# Substitutions in a nanobody directed at a bacterial tetratricopeptide repeat protein

The surface covered by the nanobody was a largely helical face of a bacterial tetratricopeptide repeat protein, where leucines and alanines lay beside charged and polar side chains.

Target sequence: DDALNCFYKSLEIDEHFKTYHRVYQILKVQEKQNESFTALQKAFQLNMRNDKVASDYAEMLIALNRYNEANEILLSILERNPTYRYANELIALLNAHNNQQTD

Starting nanobody: QLQLVESGGGLVQPGGSLRLSCEASGFKKRNNLYAWYRQAPGKQRELVAFINDRSRFLYADSVKGRFTISRDNAKNTVYLQMNSLRPEDTAIYYCAKGNPEWGINGDLYWGKGTPVTVSS

The predicted pose of the binder on its target:
């Protein structure tokens, strides 16, 4: 709670993707799903090329069955960093879904 | 030889619980992703839950709070605890595991599935 209050004050002074990402992590632990998604979405909008933020956002999209949006993000991560392990794991989940659709 | 064997499916009334198991054999250690999918009649197969070797997990929103994925590395087994079951959870449940050829073309190795029916 103290850490969360500190991060909210930082957002009032300077919007920064790392701060929103940290807010997402805290809210996720508190099981505040809607608020955590909003914070993560903002973090991604502020820096779409940060691989950690992008992979967390793709993960949440997969949980919401928004597979096509997640796929685009994951492919972009892998283009920048082909060995990013979590993105490779998540893309394998989406390949299983995509192959099922074409069959 | 690679093998995934699911068990624990069956018929249960709404509100009931089931625990699915998936025992893996023959896989190389560097493939560390387990997932549960389900396919209801007339629907596409959908992700239910996933866990990797660092205990990072993901649940479909439709099952969050009711289902729990876990694994026992000593037994090469992954579990899906399904509580508060509803008729819409009726499906064939499939265990899946990452194959050793990761990358953009990576794919999953699949079990044969275990049917779960939730009805009065």
């Amino acid at each position: 709670d103290d850490a969360l209050n500190c991060f909210y004050k930082s957002l009032e002074i300077d919007e920064h993707f790392k701060t929103y990402h940290r807010v997402y992590q805290i809210l996720k632990v508190q099981e505040k799903q809607n608020e955590s998604f909003t914070a993560l979405q903002k973090a991604f909008q502020l820096n779409m090329r940060n691989d950690k933020v992008a992979s967390d956002y793709a993960e949440m999209l997969i949980a919401l069955n928004r597979y096509n949006e997640a796929n685009e993000i994951l492919l972009s991560i892998l283009e920048r960093n082909p060995t990013y392990r979590y993105a490779n794991e998540l893309i394998a989940l989406l390949n299983a879904h995509n192959n099922q659709q074409t069959d | 030889q690679l093998q995934l064997v699911e068990s624990g499916g069956g018929l249960v009334q709404p509100g009931g619980s089931l625990r699915l198991s998936c025992e893996a054999s023959g896989f190389k250690k560097r493939n560390n992703l387990y997932a549960w999918y389900r396919q209801a009649p007339g629907k596409q197969r959908e992700l239910v839950a996933f866990i990797n070797d660092r205990s990072r997990f993901l649940y479909a929103d439709s099952v969050k709070g009711r289902f729990t994925i876990s694994r026992d590395n000593a037994k090469n087994t992954v579990y899906l605890q399904m509580n508060s079951l509803r008729p819409e959870d009726t499906a064939i449940y499939y265990c899946a595991k990452g194959n050793p050829e990761w990358g953009i073309n990576g794919d999953l190795y699949w079990g044969k599935g275990t049917p779960v029916t939730v009805s009065s």

Nothing here rests on a binding experiment, since every structure and outcome was computed. Numbering is sequential along each chain and follows no antibody scheme.

Of the binder's three variable loops, CDR1 touched target Glu89, CDR2 covered the region around target Glu59 and Tyr86, and CDR3 ran along the target helix bearing Ala92 and Asn95. Framework residues reached target Leu93 and Gln100. Each variant was made from the best design so far, the incumbent, and compared with it.

(1) D107E, in CDR3, ranked about level with the starting design, which remained the incumbent. The aspartate had only grazed target Ala96 and Asn99, and the longer glutamate found no lasting partner, suggesting that neither acid contributed much.

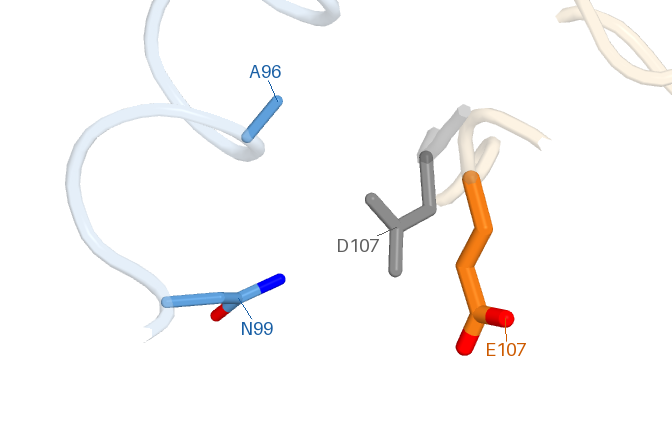
D107E is shown near target Ala96 and Asn99, with the old side chain gray, the new one orange and target residues blue. These views use one predicted model apiece and draw its polar contacts as dashes; the discussion ignores those that don't recur across predictions.

(2) F50V, in CDR2, ranked far lower and was discarded. The phenylalanine had rested against target Tyr86 and Leu93, whereas the valine variant could not be placed reliably on the target. Valine is also hydrophobic, but probably could not fill the space left by the ring.

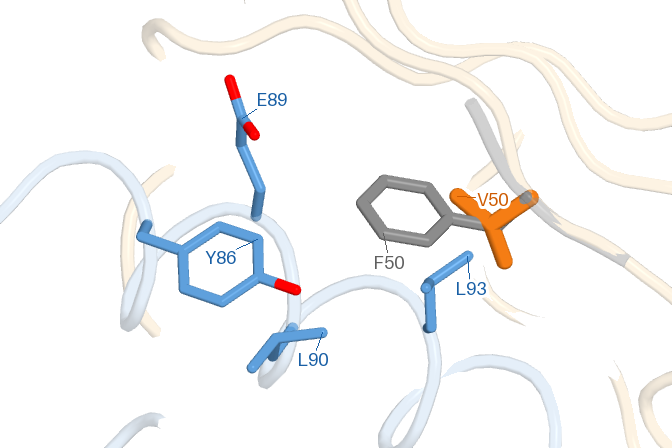
F50V is shown with target Tyr86, Glu89, Leu90 and Leu93.

(3) R56W, also in CDR2, was far inferior by the score and was dropped. Although close to the positive target Lys52, the arginine had formed salt bridges with target Asp56 and Glu59 and a hydrogen bond to Tyr86. Tryptophan has no charge to pair with those acids, which may explain why no dependable binding arrangement emerged.

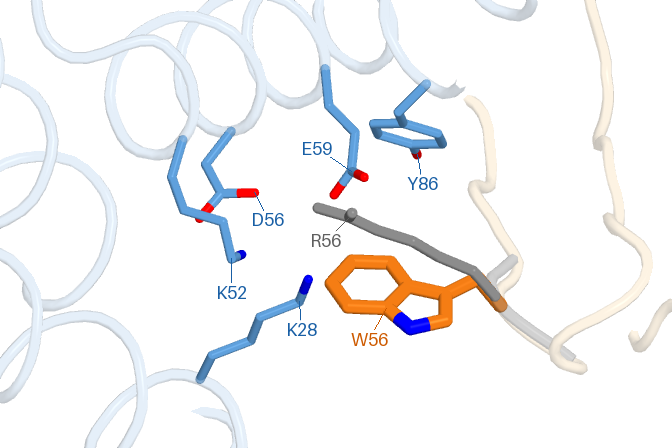
R56W is laid onto the earlier design's pose, with target Lys28, Lys52, Asp56, Glu59 and Tyr86.

(4) L58N, in CDR2, ranked higher and became the incumbent. Leucine had lain against target Glu59, Ile62 and Ala63; asparagine stayed against Glu59 and added a hydrogen bond to it. An amide plausibly suited this acidic neighbor better than a hydrocarbon did. Other contacts shifted too: binder Phe50 reached target Glu59, while binder Arg56 lost its hydrogen bond to target Tyr86.

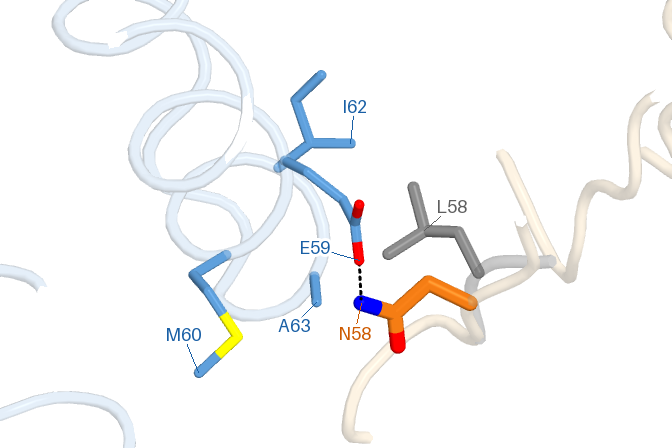
L58N is shown with target Glu59, Met60, Ile62 and Ala63.

(5) N58M ranked lower, so asparagine stayed. Methionine recovered leucine's contacts with target Ile62 and Ala63 but gave up the hydrogen bond to Glu59. The reversal suggested that this bond was worth more than the broader nonpolar contact.

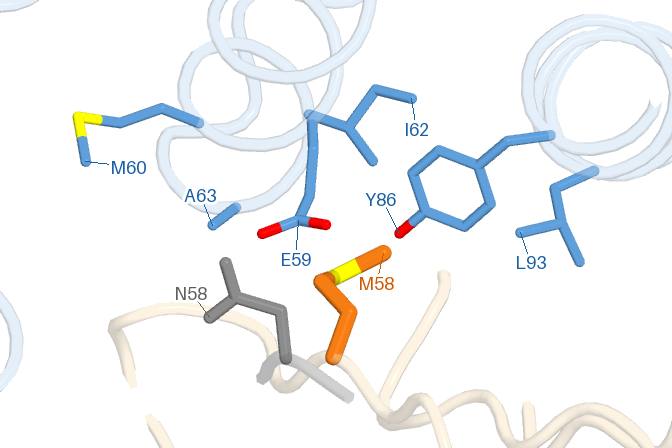
N58M appears among target residues including Glu59, Ile62 and Ala63.

(6) R56F ranked far below the incumbent. Phenylalanine touched only target Lys28, and the salt bridges to target Asp56 and Glu59 disappeared. As with tryptophan, an uncharged ring seemed a poor match for the acidic patch.

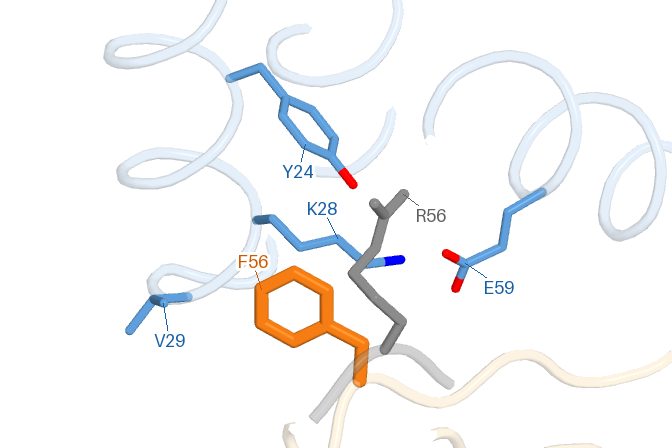
R56F is shown with the old binder laid onto the new pose, near target Tyr24, Lys28, Val29 and Glu59.

(7) G98P, in CDR3, was superior by the score and was carried forward. Glycine had made no stable contact, whereas the proline ring sat against target Glu89 and Ala92. Proline also restricts the backbone and may have steadied the loop. These effects apparently outweighed the loss of hydrogen bonds from binder Tyr37 and Arg45 to the target backbone.

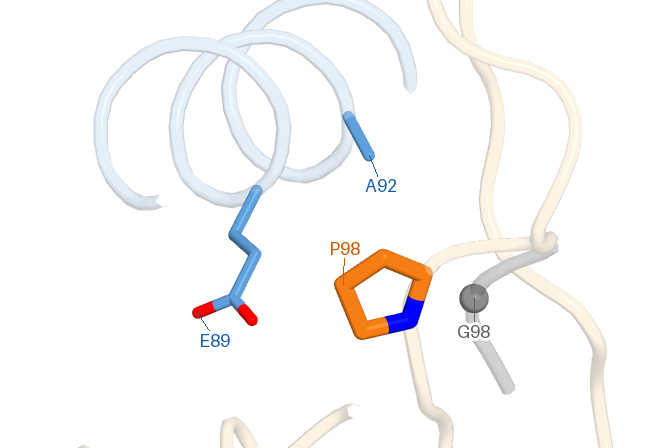
G98P is shown with target Glu89 and Ala92.

(8) K28T in CDR1 and Y59L in CDR2 together ranked higher, and both entered the incumbent. Binder Lys28 had lacked a regular partner, binder Tyr59 had merely brushed target Ala63, and neither replacement held a contact. Elsewhere, binder Arg56 gained packing against target Glu59, and binder Lys64 lost a hydrogen bond to target Gln33. The contacts did not clearly explain the gain, and neither substitution could be credited alone.

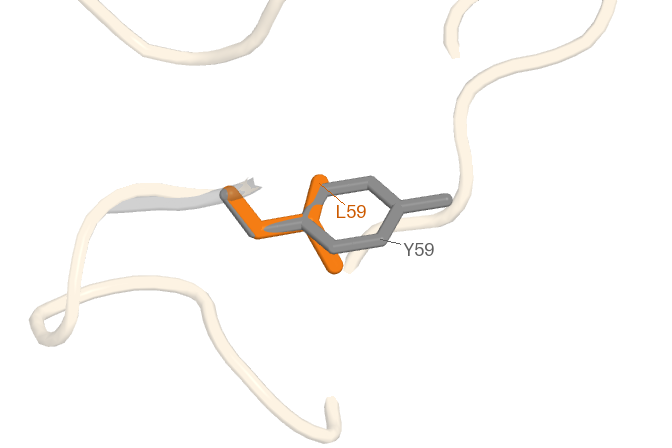
Y59L is shown with no target residue close enough to draw.

(9) I104V, in CDR3, left the ranking essentially unchanged, and isoleucine was retained. Both residues leaned on target Leu75 and made a backbone hydrogen bond to target Asn95, so isoleucine's extra carbon appeared dispensable.

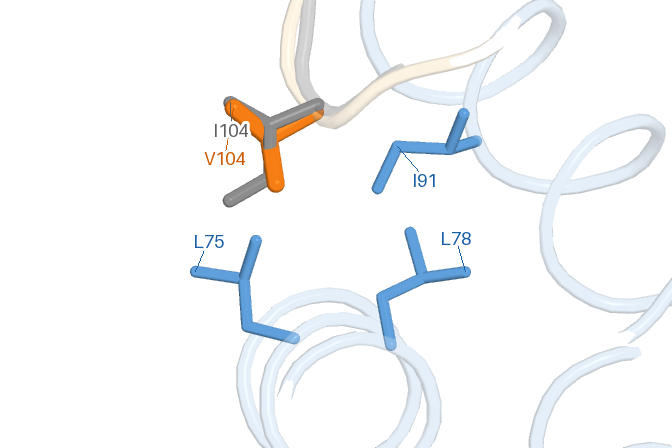
I104V is shown with target Leu75, Leu78 and Ile91.

(10) F50L was far inferior by the score and was set aside. In the incumbent, the ring now spanned target Glu59, Ile62, Ala63 and Leu93. Leucine scarcely reached Glu59 and Leu93, and binder Arg56 also lost contacts, including a hydrogen bond to target Tyr24. The ring may therefore have both covered the patch and helped position CDR2.

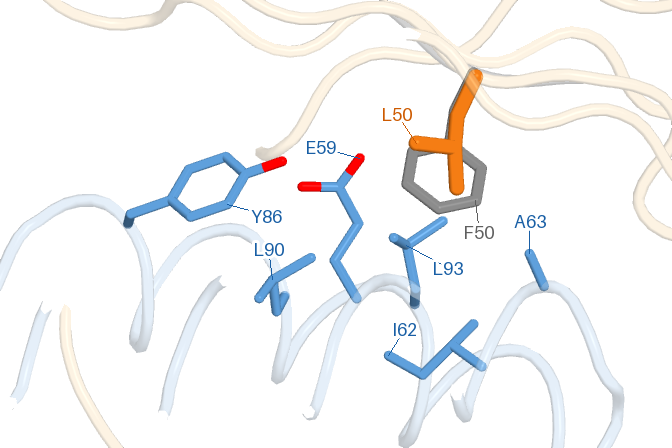
F50L appears among target residues including Glu59, Ile62, Ala63 and Leu93.

(11) With F50Q, the design ranked far lower, and phenylalanine again stayed. The variant had no trustworthy placement from which to read contacts. A flexible, polar side chain was presumably a poor substitute for a flat ring against target Ile62 and Leu93.

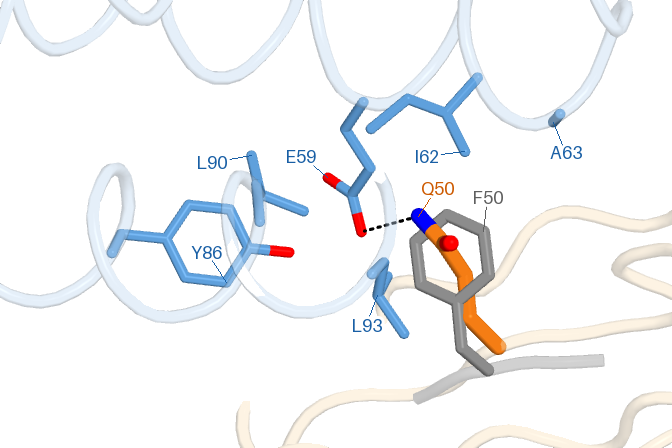
F50Q is shown with target Glu59, Ile62, Ala63, Tyr86, Leu90 and Leu93.

(12) The CDR3 pair P98R and G103Q ranked far below the incumbent. Arginine lay against target Asn88 and Glu89 but lost proline's contact with Ala92. Glutamine only skimmed target Asn88, to which the glycine backbone had been hydrogen-bonded. Replacing both a proline and a glycine could have reshaped the loop, although their effects could not be separated.

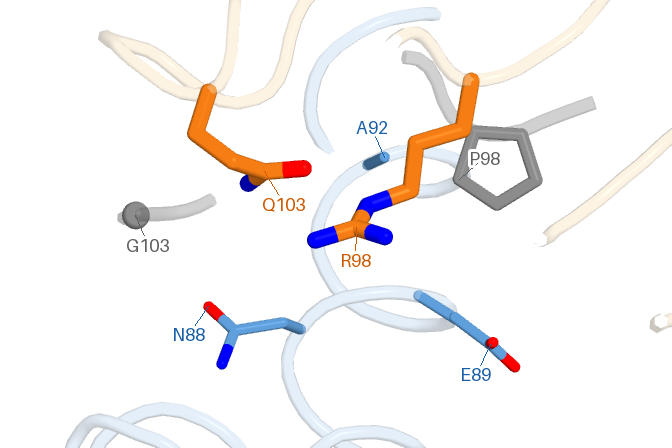
P98R and G103Q are shown with target Asn88, Glu89 and Ala92.

(13) N58Q was inferior by the score and was not kept. By this stage, asparagine formed hydrogen bonds to both target Lys28 and Glu59. Glutamine, one methylene longer, kept only the bond to Glu59, although the backbone of binder Ser55 picked up target Lys28. Length as well as polarity thus seemed to matter.

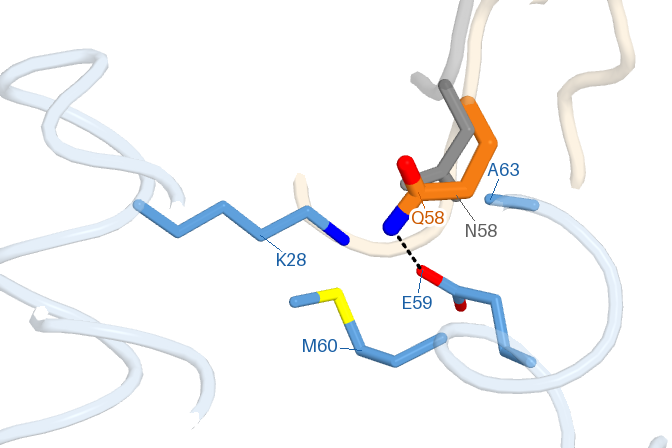
N58Q is shown with target Lys28, Glu59, Met60 and Ala63.

(14) R56S in CDR2, combined with N105S in CDR3, ranked lower and left the incumbent in place. Binder Ser56 hydrogen-bonded to target Glu59 but lacked arginine's salt bridges and its bond to target Tyr24. Binder position 105 had only marginal contact with target Asn95 before and after. The lost arginine was the likelier cause, though this variant did not isolate it.

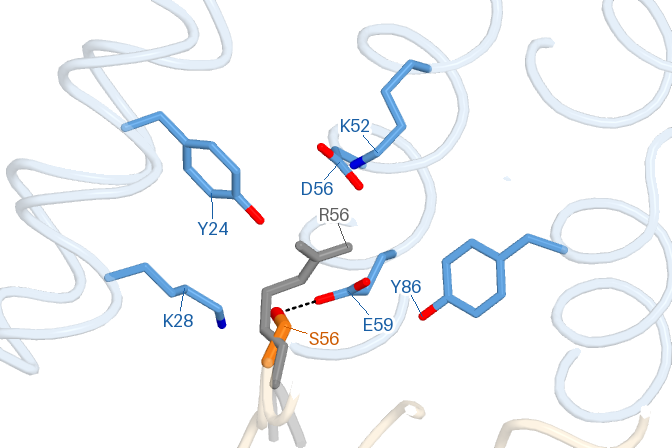
R56S appears among target residues including Tyr24, Asp56 and Glu59.

(15) R30S, in CDR1, roughly tied with the incumbent and was not adopted. Arginine had made only glancing contact with target Arg85 and Glu89, and serine made none that persisted, consistent with a peripheral position.

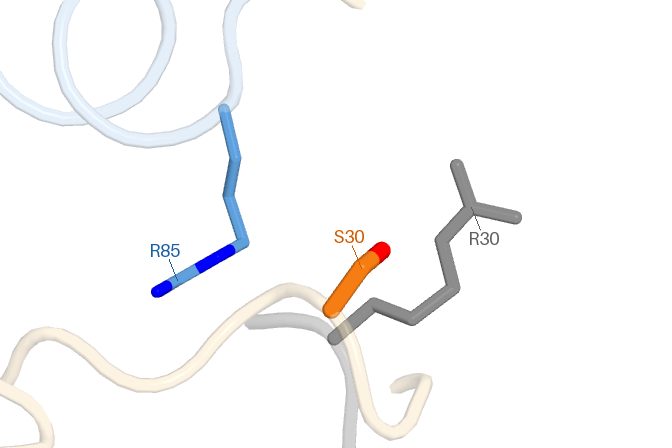
R30S is shown with target Arg85.

(16) N58R in CDR2 with W102H in CDR3 was far inferior by the score, and neither was kept. Binder Arg58 gained a salt bridge to target Glu59 but approached the like-charged target Lys28. It also bonded to target Tyr24, while binder Arg56 lost that partner. Tryptophan had covered target Thr83, Arg85 and Asn88, of which the smaller histidine retained only Asn88. Charge repulsion, reduced coverage or both could have been responsible.

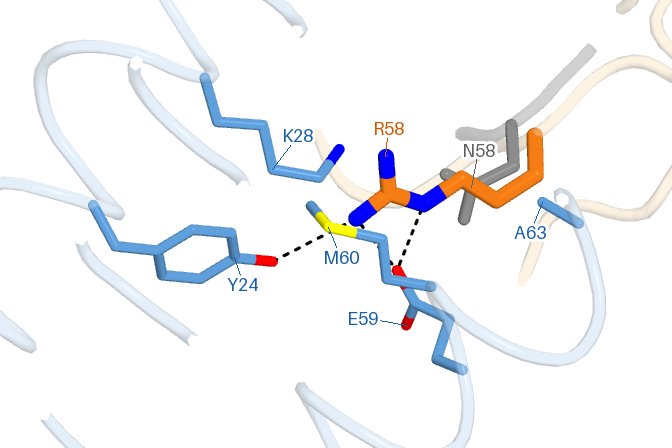
N58R is shown with target Tyr24, Lys28, Glu59, Met60 and Ala63.

(17) F50Y ranked far lower and was rejected. Tyrosine hydrogen-bonded to target Glu59 and lay against Leu90 and Leu93, but no longer met Ile62 or Ala63. Binder Phe57 and Asn58 also lost their hydrogen bonds to target Lys28. Accommodating the hydroxyl apparently disturbed CDR2 more than the new bond could repay.

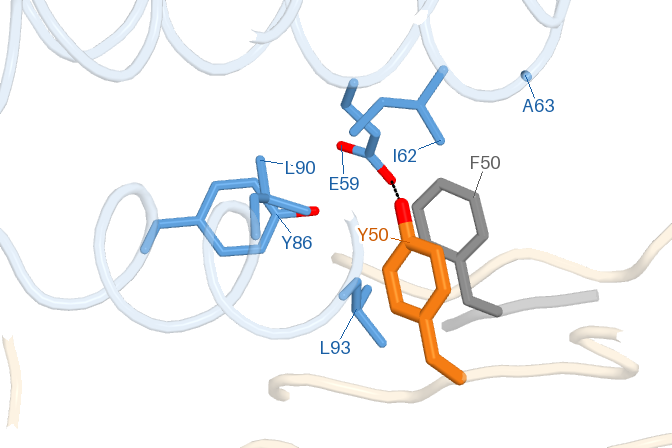
F50Y is shown with target Glu59, Ile62, Ala63, Tyr86, Leu90 and Leu93.

The best design overall was variant 8, which carried K28T, L58N, Y59L and G98P and ranked far higher than the starting nanobody.

Final sequence: QLQLVESGGGLVQPGGSLRLSCEASGFTKRNNLYAWYRQAPGKQRELVAFINDRSRFNLADSVKGRFTISRDNAKNTVYLQMNSLRPEDTAIYYCAKPNPEWGINGDLYWGKGTPVTVSS

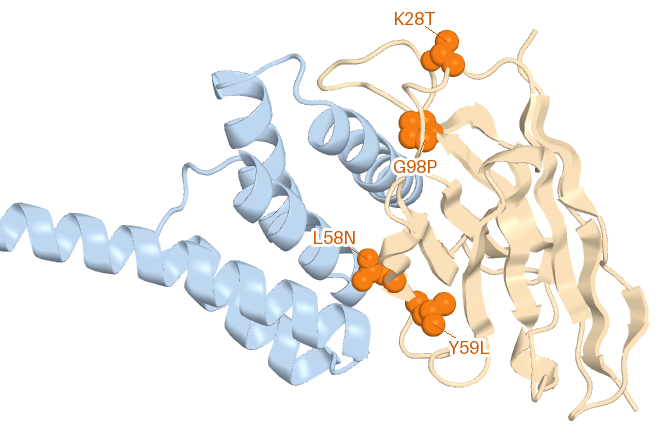
The final complex is shown with the target pale blue, the binder pale orange and the side chains that differ from the start as orange spheres.

The predictions favored a closely fitted CDR2. Binder position 50 called for phenylalanine over target Ile62, Ala63 and Leu93; position 56 for arginine facing target Asp56 and Glu59; and position 58 for a short amide linking target Lys28 and Glu59. In CDR3, they favored proline over glycine at position 98, against target Glu89 and Ala92. Binder Trp102 and Gly103 also contributed modelled contacts, but were changed only in paired substitutions, while positions 30, 104 and 107 tolerated the replacements tried. For predicted binding, the changes to avoid were smaller or more polar residues at binder position 50, even tyrosine; uncharged residues, especially aromatic ones, at 56; and hydrophobic or longer side chains at 58.